Design review of an antibody Fv against a DUF4258 protein

The binder covers a surface of helix, strands and loops on a DUF4258 domain-containing protein from a Syntrophomonadaceae bacterium, where charged and nonpolar side chains lie close together. All structures and binding effects described here are computed, and none is measured.

Target sequence: MDIVVSQHAIKRYRKRTFSFDQSDQEVEALLANVVQKGQILSRRPGDVWELKYRDSYVVVDIDIDSDKVTVITFLGDQVYRRWAKKKEIMPRYVPRKVAR

Starting heavy-chain and light-chain variable domains: VH: QVQLVESGGGVVQPGRSLRLSCAASGFTFSLYEMHWVRQAPGKGLEWVAVIELFGGKKYYTDSVKGRFTISRDNSKNTLYLQMNTLRAEDTAVYYCARDSNSKEVLYYGGMDVWGKGTTVTVSS VL: DIQMTQSPSSLSASVGDRVTITCRASQSINSGLNWYQQKPGKAPKLLIYAASNLQSGVPSRFSGSGSGTDFTLTISSLQPEDFATYYCQQNYGNADTFGGGTKVEIK

Numbering is sequential along each chain rather than by an antibody scheme. Each variant is built on and compared with the template, meaning the best design so far.

1. Heavy-chain Leu53 to Asn with light-chain Gly93 to Pro: a probable large impairment. In the template, Leu53 in CDR-H2 rests on target helix residues Ala29 and Leu30, and the backbone of Gly93 in CDR-L3 hydrogen-bonds to target Arg54. The variant has no reliable modelled placement. Asparagine may suit the nonpolar patch poorly, or proline may distort its loop.

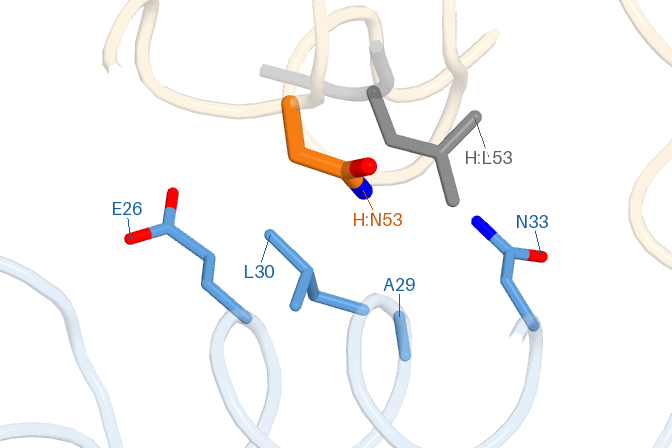
Heavy-chain Leu53 to Asn beside target Ala29 and Leu30, with the old side chain gray, the new one orange and target residues blue. Only one of the repeated predictions is pictured each time, with dashes for its possible hydrogen bonds; the text follows the consensus of the predictions, so the two can differ.

2. Consider heavy-chain Phe54 to Leu with light-chain Asp96 to Tyr: the pair is predicted to hurt binding badly. Phe54 in CDR-H2 lies against target Glu26 and Ala29, while Asp96 in CDR-L3 forms a salt bridge with target Arg54. The new complex is too uncertain to read, but losing either the ring or the charge could be responsible.

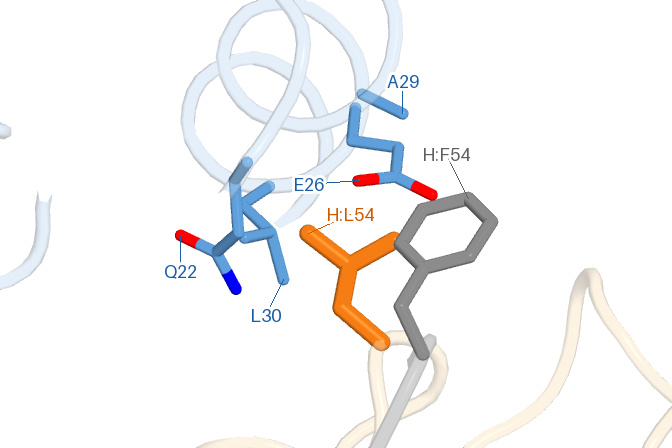
Heavy-chain Phe54 to Leu, overlaid on the template's pose, near target Glu26 and Ala29.

3. Light-chain Gly32 to Arg with light-chain Tyr92 to Phe pushes predicted binding upward. Gly32 in CDR-L1 only grazes target Gln39, whereas arginine reaches the backbone of target Lys37 and Gly38 and donates hydrogen bonds. Phe92 in CDR-L3 stays against target Gln39 but loses tyrosine's contacts with target Lys52. The arginine is the likelier source of the gain, though it is not tested alone. Both mutations enter the template.

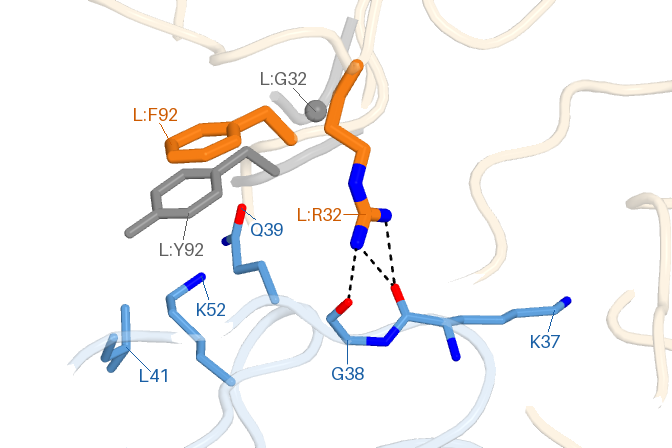
Light-chain Gly32 to Arg and Tyr92 to Phe near target Lys37, Gly38, Gln39 and Lys52.

4. In the modelled complex, heavy-chain Leu53 to His with light-chain Phe92 to Tyr is a strongly affinity-reducing change. Histidine meets target Ala29, Leu30 and Asn33 just as leucine does, and Tyr92 hydrogen-bonds to target Gln39. Elsewhere, heavy-chain Leu106 leaves target Ile40 and Leu51. A polar ring may match the helix face less well, even when it touches the same residues.

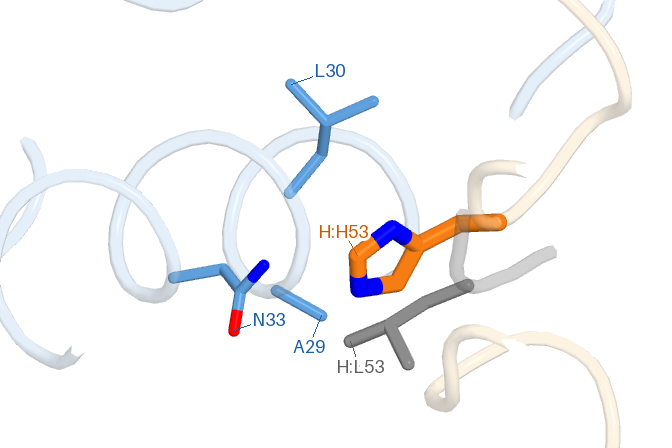
Heavy-chain Leu53 to His beside target Ala29, Leu30 and Asn33.

5. Heavy-chain Glu33 to Asp, set against the template, is predicted to outperform it. This CDR-H1 acid keeps its salt bridge to target Lys37 and its hydrogen bonds to target Asn33 and Tyr53, giving up only its packing against Tyr53. A shorter side chain may hold the same network with less loss of flexibility. The contacts alone do not explain the gain, especially as heavy-chain Leu106 loses backbone hydrogen bonds to target Val35 and Gln36. Asp33 is carried forward.

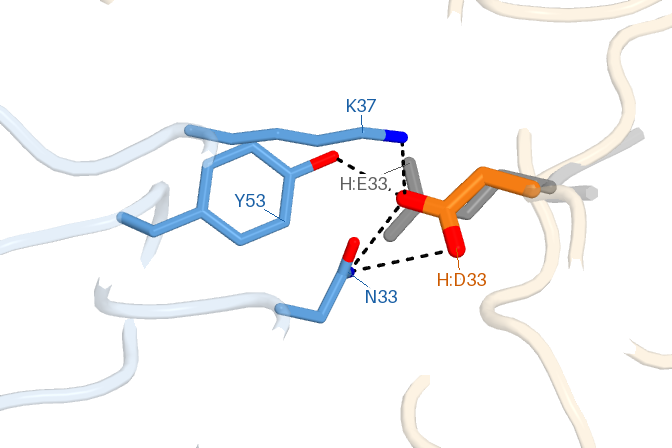
Heavy-chain Glu33 to Asp among target Asn33, Lys37 and Tyr53.

6. The bottom line on heavy-chain Leu53 to Pro with heavy-chain Asn101 to Trp is poorer predicted binding. Proline only brushes target Leu30 and Asn33, where leucine sits snugly. Position 101 in CDR-H3 hardly reaches target Gln36 with either side chain, so the added bulk appears to offer nothing for the lost helix contact.

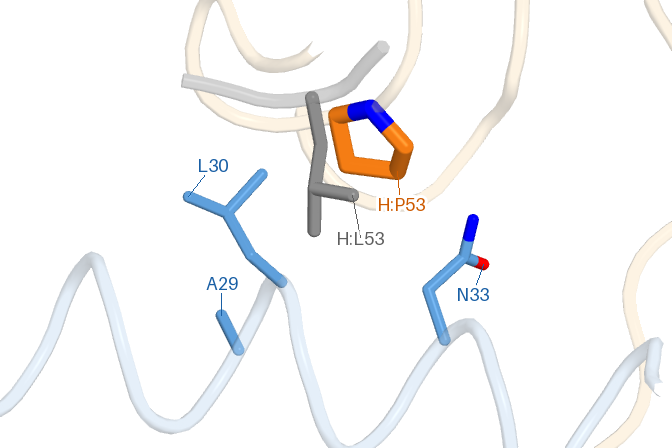
Heavy-chain Leu53 to Pro beside target Ala29, Leu30 and Asn33.

7. Heavy-chain Tyr59 to Lys with heavy-chain Asp99 to Gln: a probable severe impairment. Tyr59 in CDR-H2 lies along target Arg54 and Asp55 and hydrogen-bonds to the latter's backbone, while Asp99 in CDR-H3 pairs with target Lys37. No dependable complex emerges. Both mutations make the binder more positive beside basic target residues, which plausibly works against it.

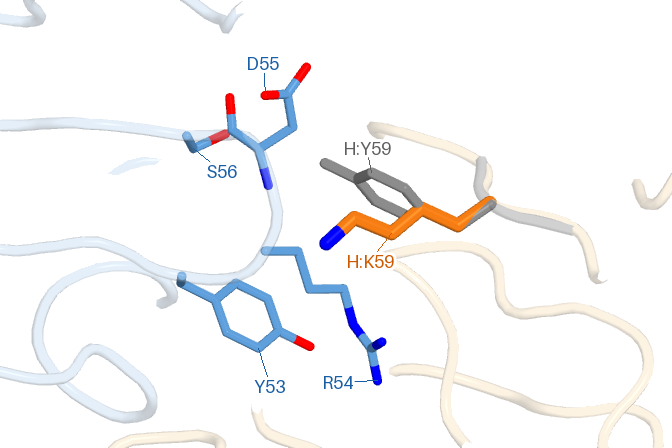
Heavy-chain Tyr59 to Lys, overlaid on the template's pose, near target Arg54 and Asp55.

8. Consider heavy-chain Asp33 to Glu with heavy-chain Glu52 to Ile: the pair is expected to hurt binding. Glu33 keeps the same polar partners, and position 52 in CDR-H2 only skims the target before and after. Neighbouring heavy-chain Leu53 comes off target Ala29 and Leu30. Undoing the favorable aspartate probably contributes, but isoleucine's share is unknown.

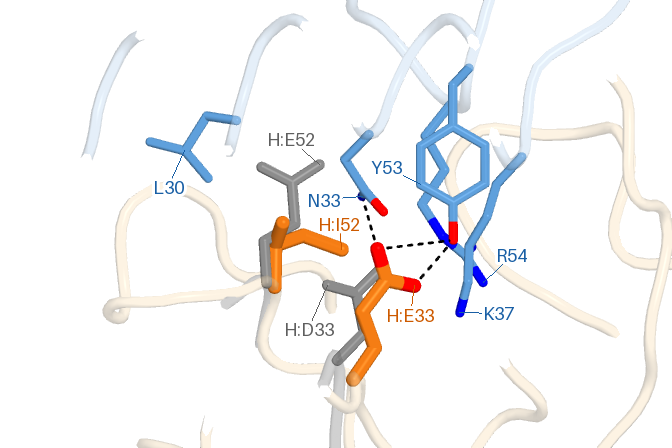
Heavy-chain Asp33 to Glu and Glu52 to Ile near target Leu30, Asn33, Lys37 and Tyr53.

9. Heavy-chain Phe54 to Tyr with light-chain Asp96 to Trp pushes predicted binding sharply downward. Tyr54 preserves the ring's contact with target Glu26 and Ala29. Trp96 leans on target Arg54 but cannot balance its charge as aspartate does, making the lost salt bridge the more plausible cause.

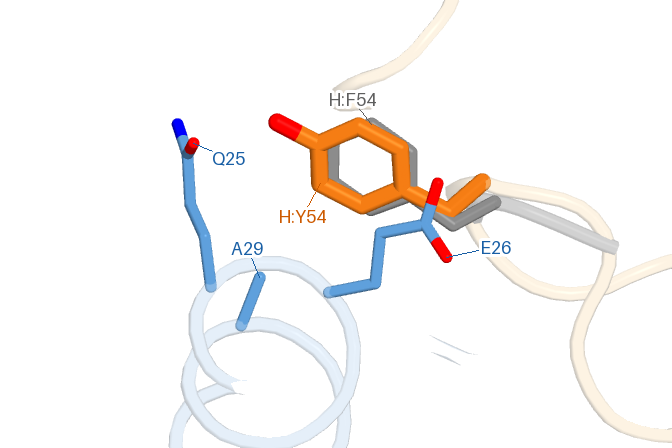
Heavy-chain Phe54 to Tyr beside target Gln25, Glu26 and Ala29.

10. In the modelled complex, heavy-chain Asp33 to Gly with light-chain Phe92 to Leu is an affinity-reducing change. Glycine has no side chain to engage target Asn33, Lys37 or Tyr53, whereas Leu92 still meets target Gln39. Heavy-chain Leu106 regains its backbone hydrogen bonds, apparently without making up for the missing acid.

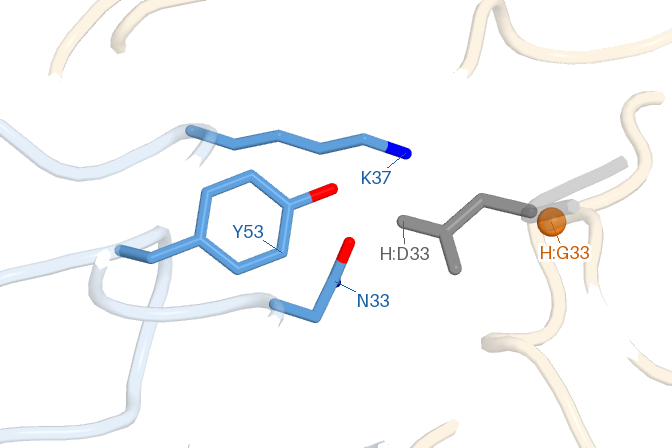
Heavy-chain Asp33 to Gly near target Asn33, Lys37 and Tyr53.

11. Heavy-chain Asp33 to Leu with heavy-chain Leu53 to Met is predicted to underperform the template by a wide margin. The variant cannot be placed with confidence. Leucine cannot reproduce aspartate's bonds to target Asn33, Lys37 and Tyr53, and flexible methionine may fit the helix less well than Leu53.

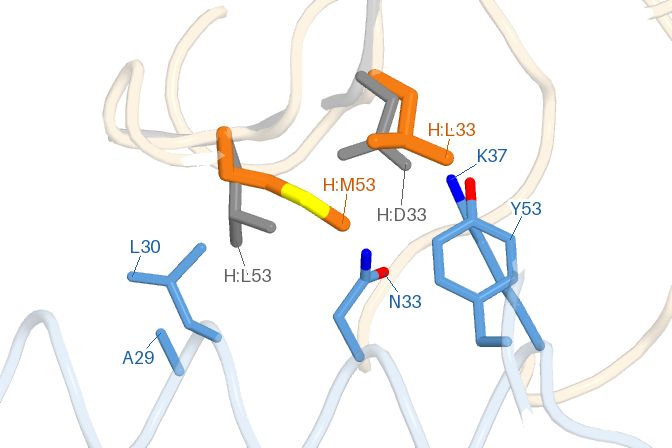
Heavy-chain Asp33 to Leu and Leu53 to Met, overlaid on the template's pose, near target Leu30, Asn33, Lys37 and Tyr53.

12. The bottom line on heavy-chain Leu53 to Ala with heavy-chain Phe54 to Leu is much poorer predicted binding. Ala53 retains only a glancing contact with target Leu30, and Leu54 keeps target Ala29 but loses Glu26. Shrinking both side chains probably leaves too little of the helix covered.

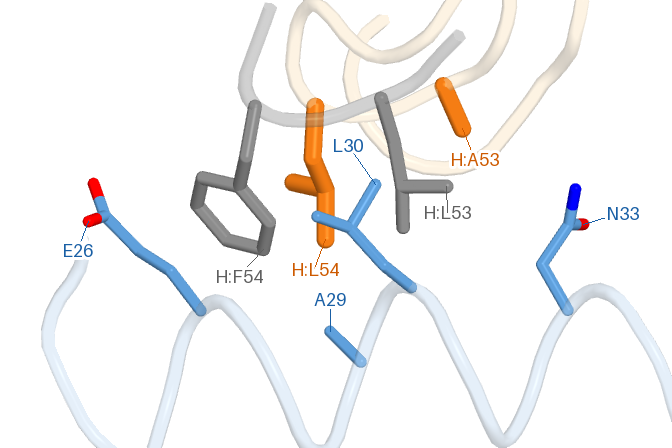
Heavy-chain Leu53 to Ala and Phe54 to Leu beside target Glu26, Ala29, Leu30 and Asn33.

13. Heavy-chain Tyr59 to Lys with light-chain Asp96 to Val: a probable large impairment. Both original residues engage target Arg54, one by packing and the other by charge. The variant's binding geometry is uncertain, but removing an acid while adding a lysine could repel that arginine.

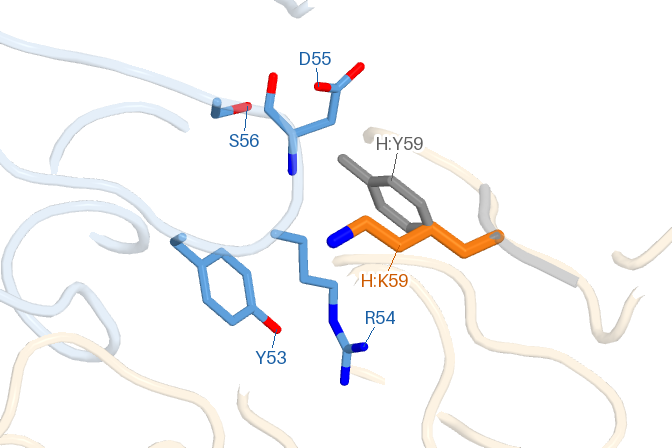
Heavy-chain Tyr59 to Lys, overlaid on the template's pose, beside target Tyr53, Arg54, Asp55 and Ser56.

14. Consider heavy-chain Gly55 to Leu: it is predicted to hurt binding severely. This CDR-H2 glycine scarcely meets target Gln22, and the variant yields no trustworthy pose, so contacts do not explain the result. The loop may need glycine's backbone freedom, or there may be no room for leucine.

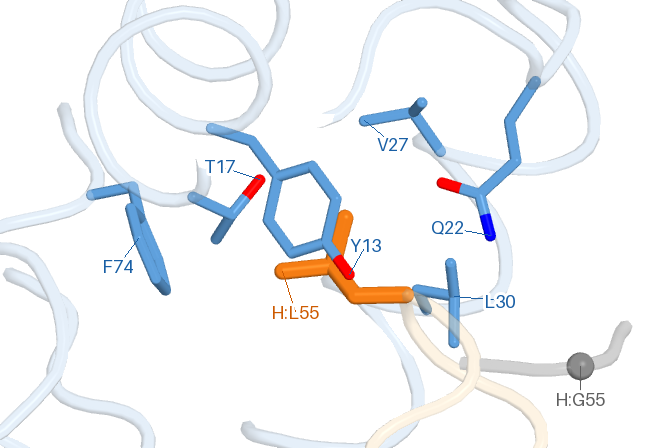
Heavy-chain Gly55 to Leu, overlaid on the template's pose, near target Tyr13, Thr17, Gln22 and Leu30.

15. Heavy-chain Leu106 to Ile with heavy-chain Tyr107 to His leaves predicted binding about where it is. Position 106 in CDR-H3 has no persistent target contact in this template or the variant, and histidine loses only tyrosine's faint touch on target Gln36. Little changes at the interface, and neither mutation is kept.

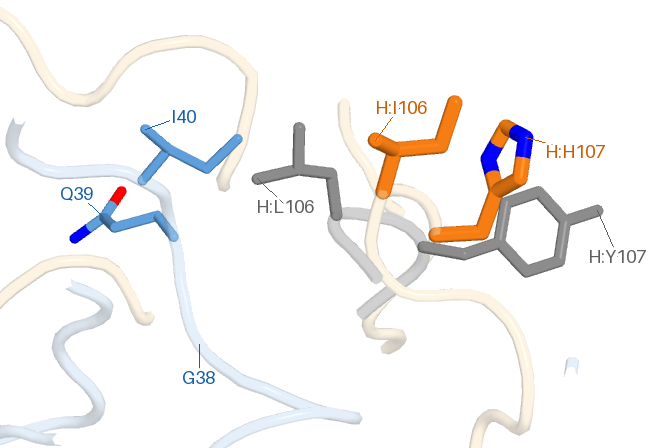
Heavy-chain Leu106 to Ile and Tyr107 to His near target Gly38, Gln39 and Ile40.

16. For the binder with its target, heavy-chain Asp99 to Asn is computed to be strongly affinity-reducing. Asparagine is close to aspartate in size but lacks the charge for the salt bridge to target Lys37. No reliable complex is available to inspect, yet this single mutation suggests that the charge itself matters.

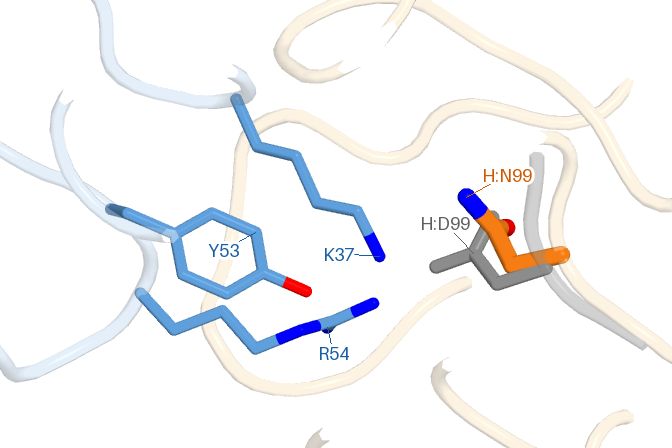
Heavy-chain Asp99 to Asn, overlaid on the template's pose, near target Lys37, Tyr53 and Arg54.

17. Heavy-chain Leu53 to Phe with light-chain Gly93 to Gln is predicted to fall far short of the template. Leu53 fits against target Ala29, Leu30 and Asn33, while Gly93 now only grazes target Arg54. Either larger side chain could crowd the interface, though the variant's placement is too doubtful to tell.

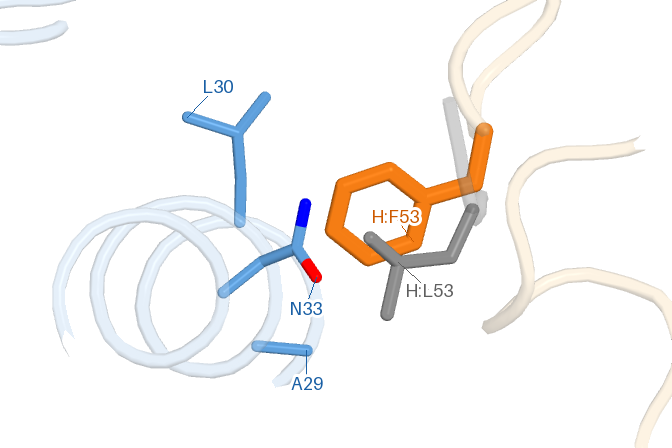
Heavy-chain Leu53 to Phe beside target Ala29, Leu30 and Asn33.

18. The bottom line on heavy-chain Phe54 to Tyr with heavy-chain Val105 to Ile is improved predicted binding. Tyr54 keeps the contacts with target Glu26 and Ala29. In CDR-H3, Val105 touches target Met1 and Val35, and the larger isoleucine also reaches Ile3 and Val69. Heavy-chain Leu106 recovers its backbone hydrogen bonds to target Val35 and Gln36 and its contact with Ile40. Better filling of this hydrophobic patch is a likely explanation, although neither mutation is isolated. Both are kept.

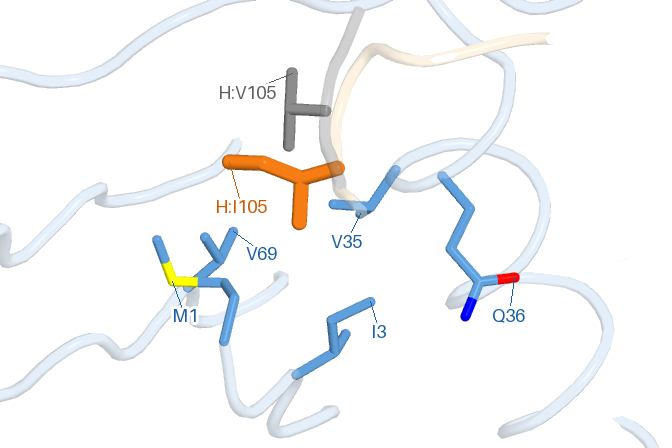
Heavy-chain Val105 to Ile among target Met1, Ile3, Val35 and Val69.

The best design overall is variant 18, carrying heavy-chain Asp33, Tyr54 and Ile105 with light-chain Arg32 and Phe92. It is predicted to bind far better than the starting design, and its interface is modelled with confidence.

Final sequences: VH: QVQLVESGGGVVQPGRSLRLSCAASGFTFSLYDMHWVRQAPGKGLEWVAVIELYGGKKYYTDSVKGRFTISRDNSKNTLYLQMNTLRAEDTAVYYCARDSNSKEILYYGGMDVWGKGTTVTVSS VL: DIQMTQSPSSLSASVGDRVTITCRASQSINSRLNWYQQKPGKAPKLLIYAASNLQSGVPSRFSGSGSGTDFTLTISSLQPEDFATYYCQQNFGNADTFGGGTKVEIK

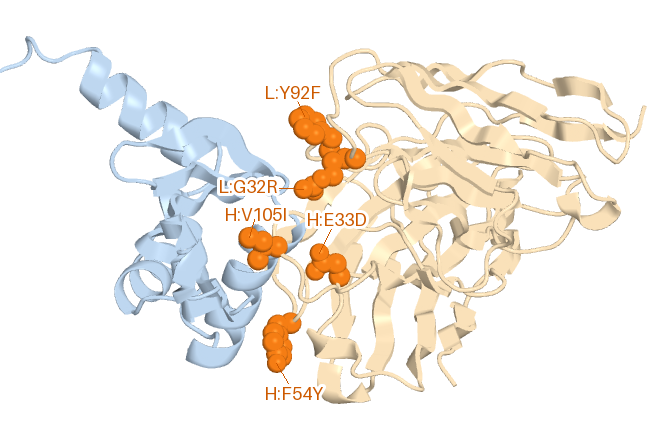
The whole final complex, with the target pale blue, the binder pale orange and side chains that differ from the start as orange spheres.

The predictions favor acids facing the target's basic residues: heavy-chain Asp33 and Asp99 at target Lys37, and light-chain Asp96 at target Arg54. Single mutations support the short acid at heavy-chain 33 and the charge at heavy-chain 99, while the case for Asp96 rests on paired mutations.

Around these charges, they favor heavy-chain Leu53 and an aromatic ring at heavy-chain 54 on the target helix, heavy-chain Tyr59 along target Arg54 and Asp55, and a branched hydrophobic residue such as heavy-chain Ile105 by target Met1 and Val35. Target backbone from Val35 to Gly38 offers hydrogen bonds to the CDR-H3 backbone and to a long donor such as light-chain Arg32.

The predictions disfavor neutralizing those acids or putting leucine at heavy-chain Gly55. On paired evidence only, they also disfavor lysine at heavy-chain 59, leucine at heavy-chain 54 and every replacement tried for heavy-chain Leu53.